# Nanobody substitutions against a GP-PDE domain-containing protein

The target is a GP-PDE domain-containing protein.

Target sequence: MRFQKRLLVLCLAMSSFAFAQDNKVLRIAHRGAMGHVTENTVESVLKAVEMKSDAIEIDVFKVKDGALMVHHDDTLERLTNGKGNIEQYTQAELQALLVDGKYKMPTLEDIITAINRKAVLNIELKGANTAEGTYAIIQQFKQKGWTNADFIISSFKWDELEKIAALDPNLDIAVLTSKEPADAIEFAHKIKAVAINPYFKTLNEKNVSKIKQAKLKIYPYTANEEKDIQRLKDLKVDGIITNFPERI

Starting nanobody, numbered sequentially along the chain: QVQLVESGGGLVQAGGSLRLSCAASRRRVMLDSMAWFRQAPGKEREFVAKISIRGPDTTYGDSVKGRFTISRDNAEYLVYLQMDSLKPEDTAVYYCAAGIVISDSVAESAFDYWGQGTQVTVSS

Structure prediction before any mutation:
């Protein structure tokens, strides 16, 4: 009993020291810098670059003519003067709309070009059947000097992650979940993902410890309030997805 | 989790050249930059050179500017330091370092991962 207690104290001291050395937290801008500029626009993404975000997250849909368009909702009404399901329109039809009354809906290529390698692009596969088209676009930019280090792929659609992981095993993948984060570990290992992106309110010391022991990074979404951000920093997450990168 | 391994150190005559290499582990997620530092006997560790992982940006310490060149492989897993016109005062242990966040700083505190170092000795 006394020998085990002394060993436990020594292990805790060593663990605390190692934990303190990995205390930096990545700033991950949600849908661009959506707290400052309209979400999922070139302008919002450029704002996130200006704010020195380490990574910038956006959402993609494969639309009627196969283009990958950058937008969050599967419908058009919240942010555009259009109606109905985004996947029923062509790129040309969607780019004729106004986002938030003044912006052009971007293609994925528009966003990759705008960032110009100044931050990692986190591409969320939001719509159906986006994996192949996203991979093809990444390959086009790799011929122009981009590398896999410029991208991380995320999704709540785990079958889409399986598809893109099969296309390039060296592509960084983050598994999104709104359920118990530790339950995503098995799938993350299956596809050799690098991270779990959990809903921030599901995190606690126990599941953070399990995920770290599984050698996966933790990038919770979407924490905007200073107290929630501080709680996540205290849990020693690896990055925070936020509308307000300056608060990280 | 990020492991950095330096190689290419050794003994060289003054005026000569050496090329150092640093290999980073494959599980590098969101690294921003890699750098070289050096520590000569009896001196503090000093900044040598820094390169962005995702672009052409490089920065050099004043004592090596014009003589040293930092570069990287297109695969982003290797960083090199080409050292030309070597002087006895370049004798040091050279350390590879990596930073995970975007920073303009060249201070040691801007870098999160460090290699074990490689000895460079420049004889007169």
């Amino acid at each position: 009993m006394r020998f085990q207690k002394r060993l436990l104290v020594l292990c805790l001291a060593m663990s605390s020291f190692a934990f303190a050395q990995d205390n930096k937290v990545l700033r991950i801008a949600h849908r661009g810098a959506m707290g400052h500029v309209t979400e999922n626009t070139v302008e919002s993404v450029l704002k996130a670059v200006e704010m020195k975000s380490d990574a910038i997250e956006i959402d993609v849909f494969k639309v009627k003519d196969g283009a990958l368009m950058v937008h969050h909702d599967d419908t058009l009404e919240r942010l555009t003067n259009g109606k109905g399901n985004i996947e029923q329109y062509t790129q040309a039809e969607l780019q004729a709309l106004l986002v938030d009354g003044k912006y052009k809906m971007p293609t994925l290529e528009d966003i990759i070009t705008a960032i110009n390698r100044k931050a990692v692009l986190n591409i969320e596969l939001k719509g159906a059947n986006t994996a192949e088209g996203t991979y093809a676009i990444i390959q086009q930019f790799k011929q122009k000097g981009w590398t896999n280090a410029d991208f991380i792929i995320s999704s709540f659609k785990w079958d889409e992650l399986e598809k893109i992981a099969a296309l390039d095993p060296n592509l960084d993948i983050a598994v999104l979940t709104s359920k118990e984060p530790a339950d995503a570990i098995e799938f993350a290992h299956k596809i050799k993902a690098v991270a779990i992106n959990p809903y921030f309110k599901t995190l606690n010391e126990k599941n953070v410890s399990k995920i770290k022991q599984a050698k996966l990074k933790i990038y919770p979404y979407t924490a905007n309030e200073e107290k929630d951000i501080q709680r996540l920093k205290d849990l020693k997450v690896d990055g925070i997805i936020t509308n307000f990168p300056e608060r990280i | 989790q990020v492991q950095l391994v330096e190689s290419g150190g050794g003994l060289v005559q003054a005026g000569g050249s050496l090329r150092l290499s640093c290999a980073a582990s494959r599980r590098r997620v969101m690294l921003d930059s890699m750098a070289w530092f050096r520590q000569a006997p009896g001196k503090e560790r000093e900044f040598v050179a820094k390169i962005s992982i995702r672009g052409p940006d490089t920065t050099y310490g004043d004592s090596v500017k014009g003589r040293f060149t930092i570069s990287r492989d297109n695969a982003e897993y290797l960083v090199y330091l080409q050292m030309d016109s070597l002087k006895p005062e370049d004798t040091a242990v050279y350390y590879c370092a990596a930073g995970i966040v975007i920073s303009d700083s060249v201070a040691e505190s801007a870098f999160d991962y460090w290699g074990q170092g490689t000895q460079v000795t420049v004889s007169s």

All structures and binding outcomes here are computational predictions, and none has been measured.

## R27M and R54S

In the starting design, our baseline, binder R27 in CDR1 has no stable target contact, while R54 in CDR2 rests against target R117, V120 and D150. Changing them to methionine and serine gives a large predicted loss.

The variant has no reliable pose, so its contacts can't be read. Serine probably lacks the reach of arginine, whose long stem can cover V120 while its charge complements D150, though R27M may also contribute.

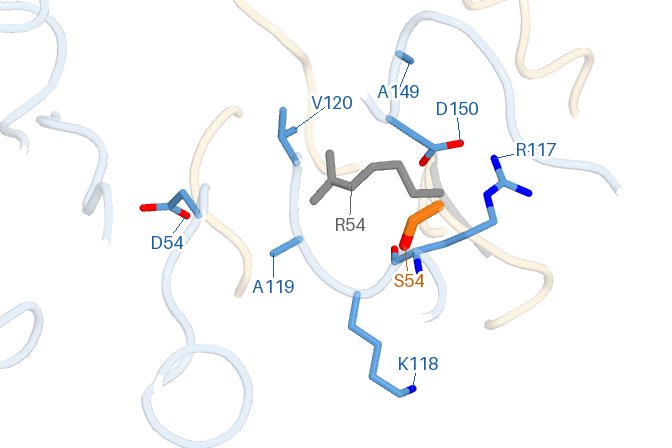
R54S overlaid on the baseline pose near target R117, V120 and D150, with the old side chain gray, the new one orange and target residues blue. Each close-up shows one of several predicted models, with close polar atoms joined by dashes; the discussion ignores those that don't recur across predictions.

## R54N, V101I and Y113W

Binder R54 becomes asparagine, alongside two CDR3 substitutions. V101 sits against target K24 and D54, and Y113 makes no consistent contact. This variant is far inferior by the score.

No convincing complex emerges. Asparagine is polar but short and neutral, so it may not replace arginine beside target D150. The two larger CDR3 side chains could also be responsible.

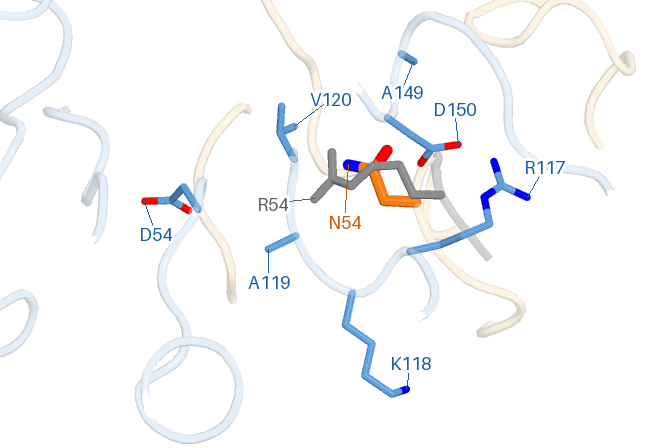
R54N overlaid on the baseline pose near target R117, V120 and D150.

## R54A, I102L and D104E

Here binder R54 is trimmed to alanine and two CDR3 contacts change. I102 hydrogen-bonds through its backbone to target R27 and D54 and leans on target K52 and D54, while D104 forms a salt bridge with that same K52. The predicted loss is large.

Placement on the target becomes uncertain. Besides the missing arginine, geometry may matter: leucine lacks the β-branching that favors an extended backbone, and glutamate carries its charge one carbon farther out.

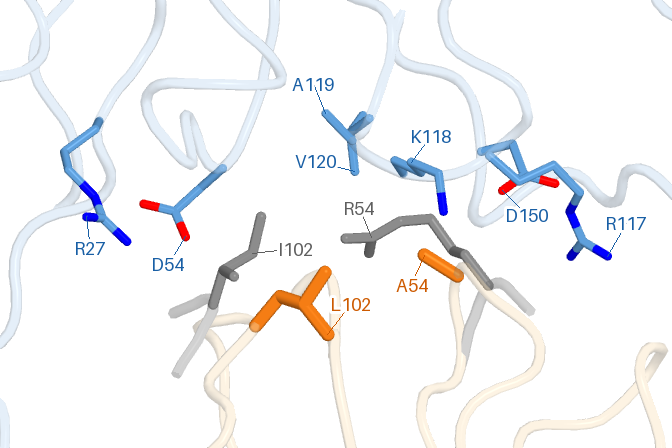
I102L and R54A overlaid on the baseline pose, with target R27, D54, R117, V120 and D150.

## D104E and D112L

Both substitutions alter CDR3 salt bridges, binder D104 to target K52 and binder D112 to target K24. By the score, the pair is far inferior to the baseline.

The pose is unresolved even with binder R54 intact. Leucine cannot pair with a lysine's charge, and glutamate may be too long for the other bridge, but the two effects can't be separated.

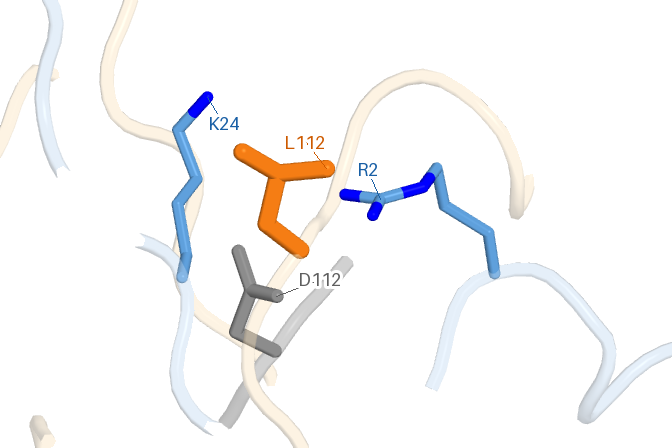
D112L with target R2 and K24.

## R54S and D112E

Serine replaces binder R54 at the patch around target V120, and glutamate replaces D112, the partner of target K24. Again there is a large predicted loss.

No dependable pose remains. Keeping the negative charge at 112 does not rescue the variant, but R54S also appeared in an earlier loss, so this says little about glutamate itself.

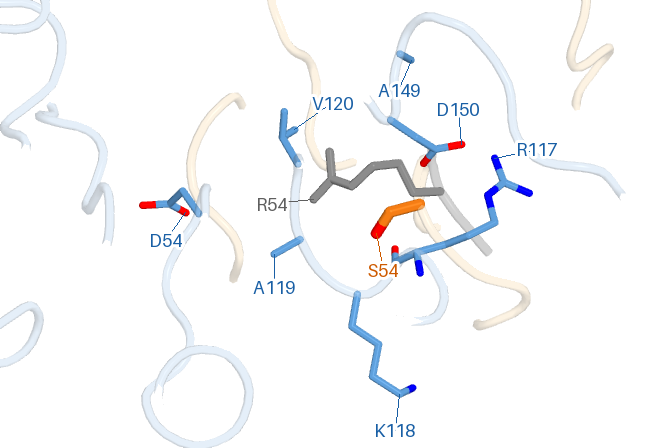
R54S overlaid on the baseline pose beside target R117, V120 and D150.

## I102S, F111I and D112T

All three sit in CDR3. Binder I102 lies against target K52 and D54, F111 only grazes target K24, and D112 pairs with that lysine. The variant is inferior by the score.

Its docking is uncertain too. Serine could keep the backbone hydrogen bonds at 102 but offers little packing surface, and threonine cannot form a salt bridge. Either might explain the result.

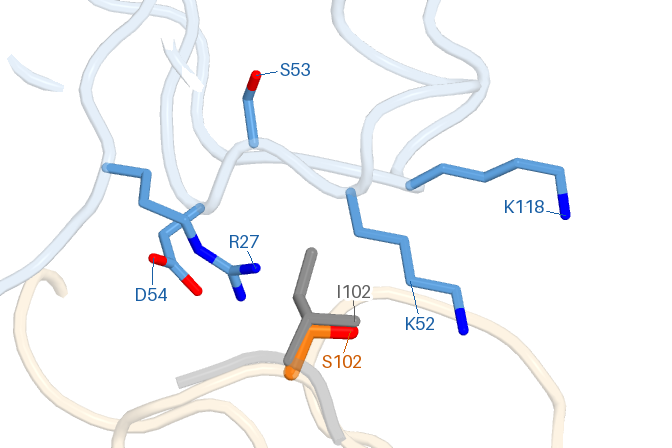
I102S overlaid on the baseline pose near target R27, K52 and D54.

## S109N and F111H

Binder S109 makes a backbone hydrogen bond to target K24, which F111 just brushes. Asparagine and histidine in their places bring a large predicted loss.

There is no trustworthy pose to inspect. A backbone bond can in principle survive a side-chain swap, so the old contacts don't readily explain this. A change in CDR3 shape is one possibility.

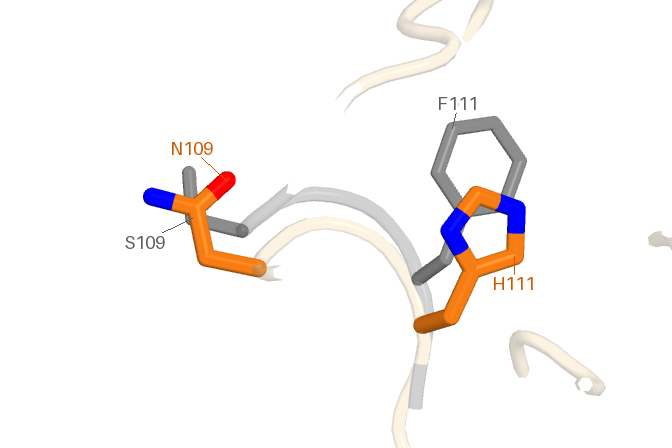
S109N and F111H, with no target residue close enough to be drawn.

## G55D and S109K

Binder G55 in CDR2 makes only glancing contact with target R117, and S109 holds target K24 through the backbone. With aspartate and lysine there, the design is far inferior by the score.

It finds no settled position. Aspartate beside an arginine looks attractive, but glycine may permit a turn that other residues strain. At 109, lysine, like asparagine, may be too large for the local loop shape.

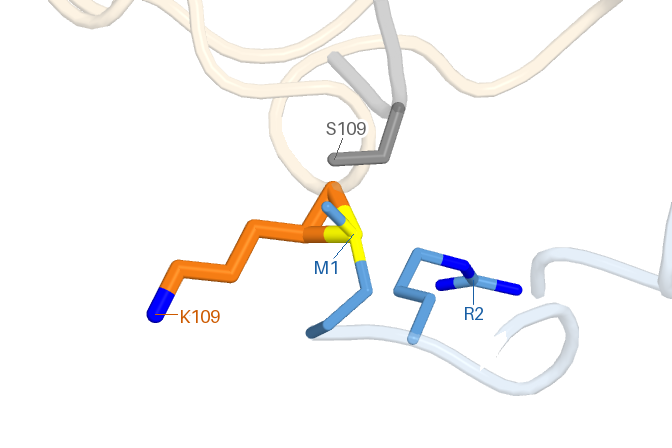
S109K with target M1 and R2.

## I53N and R54F

These are neighbors in CDR2. Binder I53 lightly touches target R117 and A149, while R54 lies across target R117, V120 and D150. A large predicted loss follows.

The complex is again poorly defined. Phenylalanine supplies bulk without arginine's flexibility or charge, which suggests that size alone is insufficient, although the polar substitution at 53 clouds that reading.

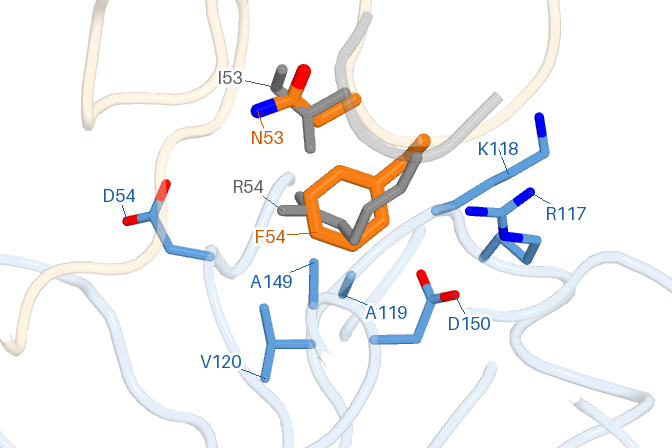
R54F and I53N overlaid on the baseline pose near target R117, V120, A149 and D150.

## R54E, D104E and F111L

This variant reverses the charge of binder R54 near target D150, lengthens D104 opposite target K52, and shrinks F111 at the edge of target K24. It comes out far inferior by the score.

No clear binding mode is predicted. Glutamate at 54 might have paired with target R117, but it would also approach the like charge of D150. Every replacement of R54 so far accompanies a loss, always with other substitutions present.

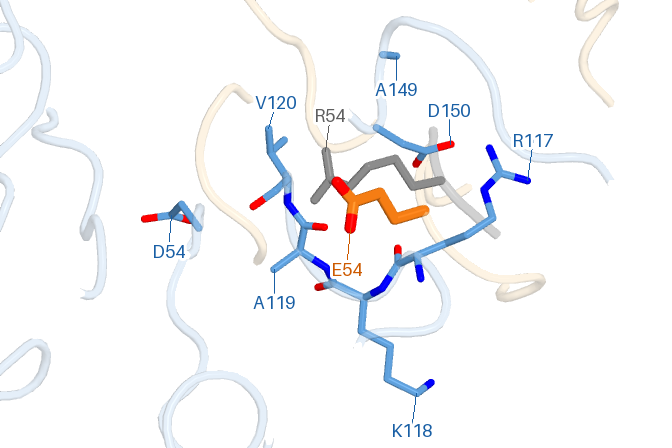
R54E overlaid on the baseline pose near target R117, V120 and D150.

## R28K and D112V

Binder R28 in CDR1 skims target D172, and D112 bridges to target K24. Swapping in lysine and valine produces a large predicted loss.

The pose cannot be assigned with confidence. R28K keeps its charge at a marginal contact, so the removed salt bridge is the likelier cause. Leucine, glutamate, threonine and valine at 112 have all appeared in losses, consistent with a preference for a short acidic side chain.

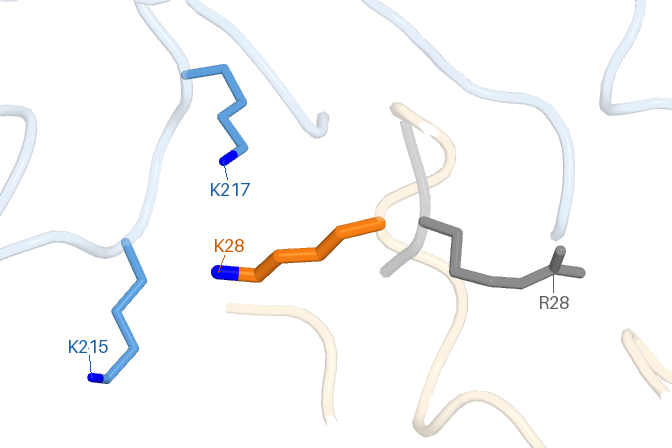
R28K overlaid on the baseline pose, with target K215 and K217.

## R27N and V101I

Binder R27 has no lasting contact, whereas V101 nestles against target K24 and D54. The score puts this variant far below the baseline.

No reliable pose survives these modest changes. Both variants carrying V101I lose, so one extra carbon may crowd the site. However, both replacements of binder R27 also accompany losses, and an indirect role for it remains possible.

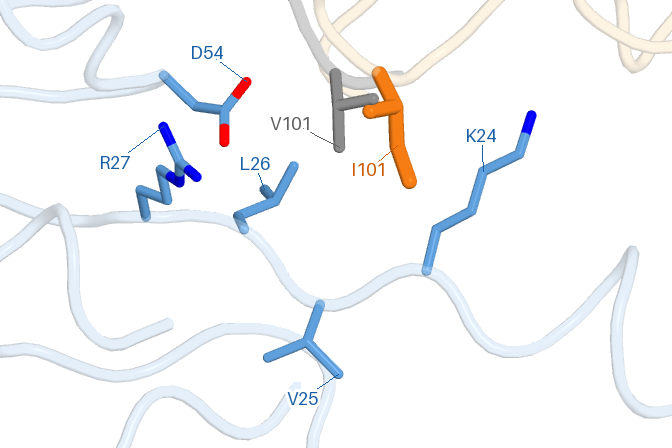
V101I with target K24, V25, L26, R27 and D54.

## G99A, I100R and A110V

In CDR3, binder G99 has no regular target contact, I100 rests on target K24, and A110 hydrogen-bonds to that lysine through its backbone. The result is a large predicted gain, and all three substitutions enter the baseline.

R100 now hydrogen-bonds to the backbone of target K24 and D238. A99 still makes no stable contact, and V110 gives up the hydrogen bond and only brushes K24. Elsewhere, binder R28 gains a hydrogen bond to the backbone of target P169.

Arginine plausibly helps by reaching backbone carbonyls with hydrogen-bond donors that isoleucine's side chain lacks. Alanine may also stiffen the loop, and no variant isolates either effect.

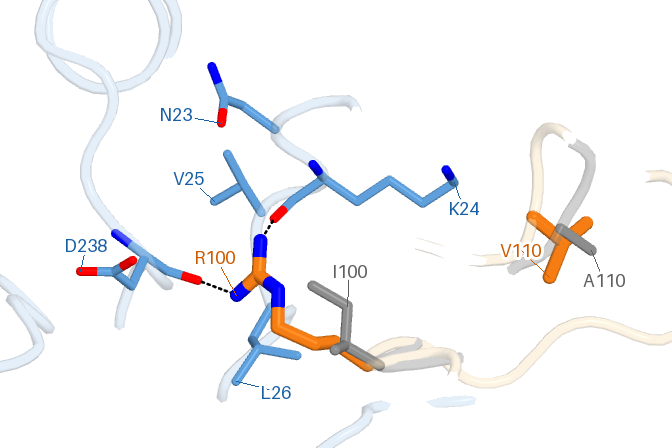
I100R and A110V with target K24, L26 and D238.

## S52A and E108P

Neither binder S52 in CDR2 nor E108 in CDR3 touches the target consistently. Alanine and proline make the variant superior by the score, and both join the baseline.

The new residues also lack stable contacts. The pose shifts, and binder Y77 loses a contact with target A149, so the contacts don't explain the gain. Proline might restrain CDR3 in a useful shape, but that is speculation.

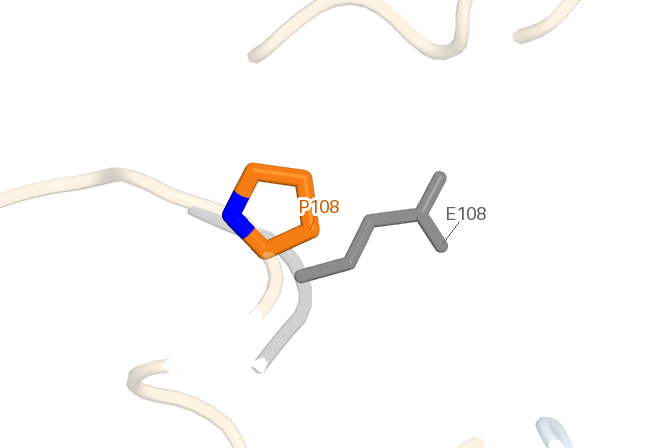
E108P, with no target residue close enough to be drawn.

## M30F, I102R and D104S

Binder M30 in CDR1 fits against hydrophobic target L26, A55 and V120. I102 still contacts target R27, K52 and D54, and D104 still pairs with K52. Replacing all three gives a large predicted loss, and the baseline stands.

The variant has no credible pose. A rigid ring may not fit where methionine bends. Meanwhile, target K52 would lose its acidic partner and gain a positive neighbor, so any of the three could be costly.

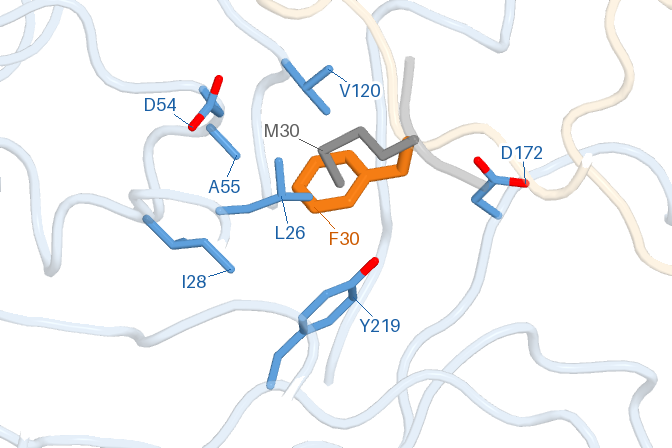
M30F with target L26, A55, V120 and Y219.

## What this target wants from a binder

The best design carries S52A, G99A, I100R, E108P and A110V. It is far superior to the start by the score, with a moderately confident predicted interface.

Final sequence: QVQLVESGGGLVQAGGSLRLSCAASRRRVMLDSMAWFRQAPGKEREFVAKIAIRGPDTTYGDSVKGRFTISRDNAEYLVYLQMDSLKPEDTAVYYCAAARVISDSVAPSVFDYWGQGTQVTVSS

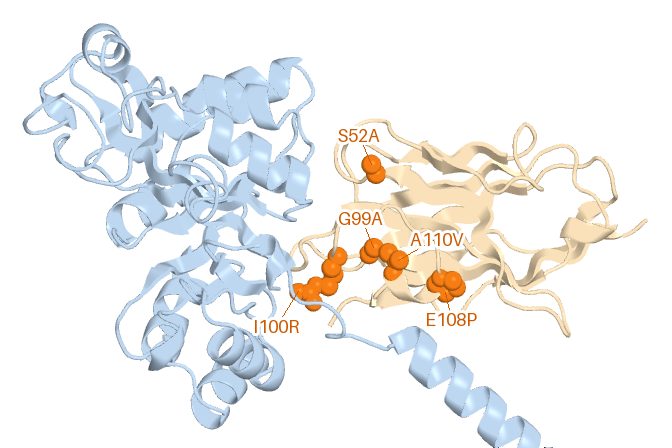
The final complex, with the target pale blue, the binder pale orange and side chains that differ from the start as orange spheres.

The predictions favor a CDR3 that combines backbone hydrogen bonds with well-placed charges. Binder R100 reaches the backbone of target K24 and D238 and lies against L26. Compact, β-branched V101 and I102 cover target D54, with the I102 backbone bonding to target R27 and D54. Short acidic D104 and D112 meet target K52 and K24, and small S109 bonds to K24 through its backbone.

Outside CDR3, they favor flexible, hydrophobic binder M30 against target L26, A55 and V120. They also favor long, basic binder R54, which ends up bonding to the backbone of target R117 and contacting A119, V120, A149 and D150. Framework Y95 and W114 touch target M14 and A18, though neither was varied.

The predictions argue against replacing binder R54, neutralizing or lengthening the two aspartates, enlarging positions 101 or 109, and swapping out I102, even for leucine. Every variant combines substitutions, so these are patterns rather than proven single-residue effects.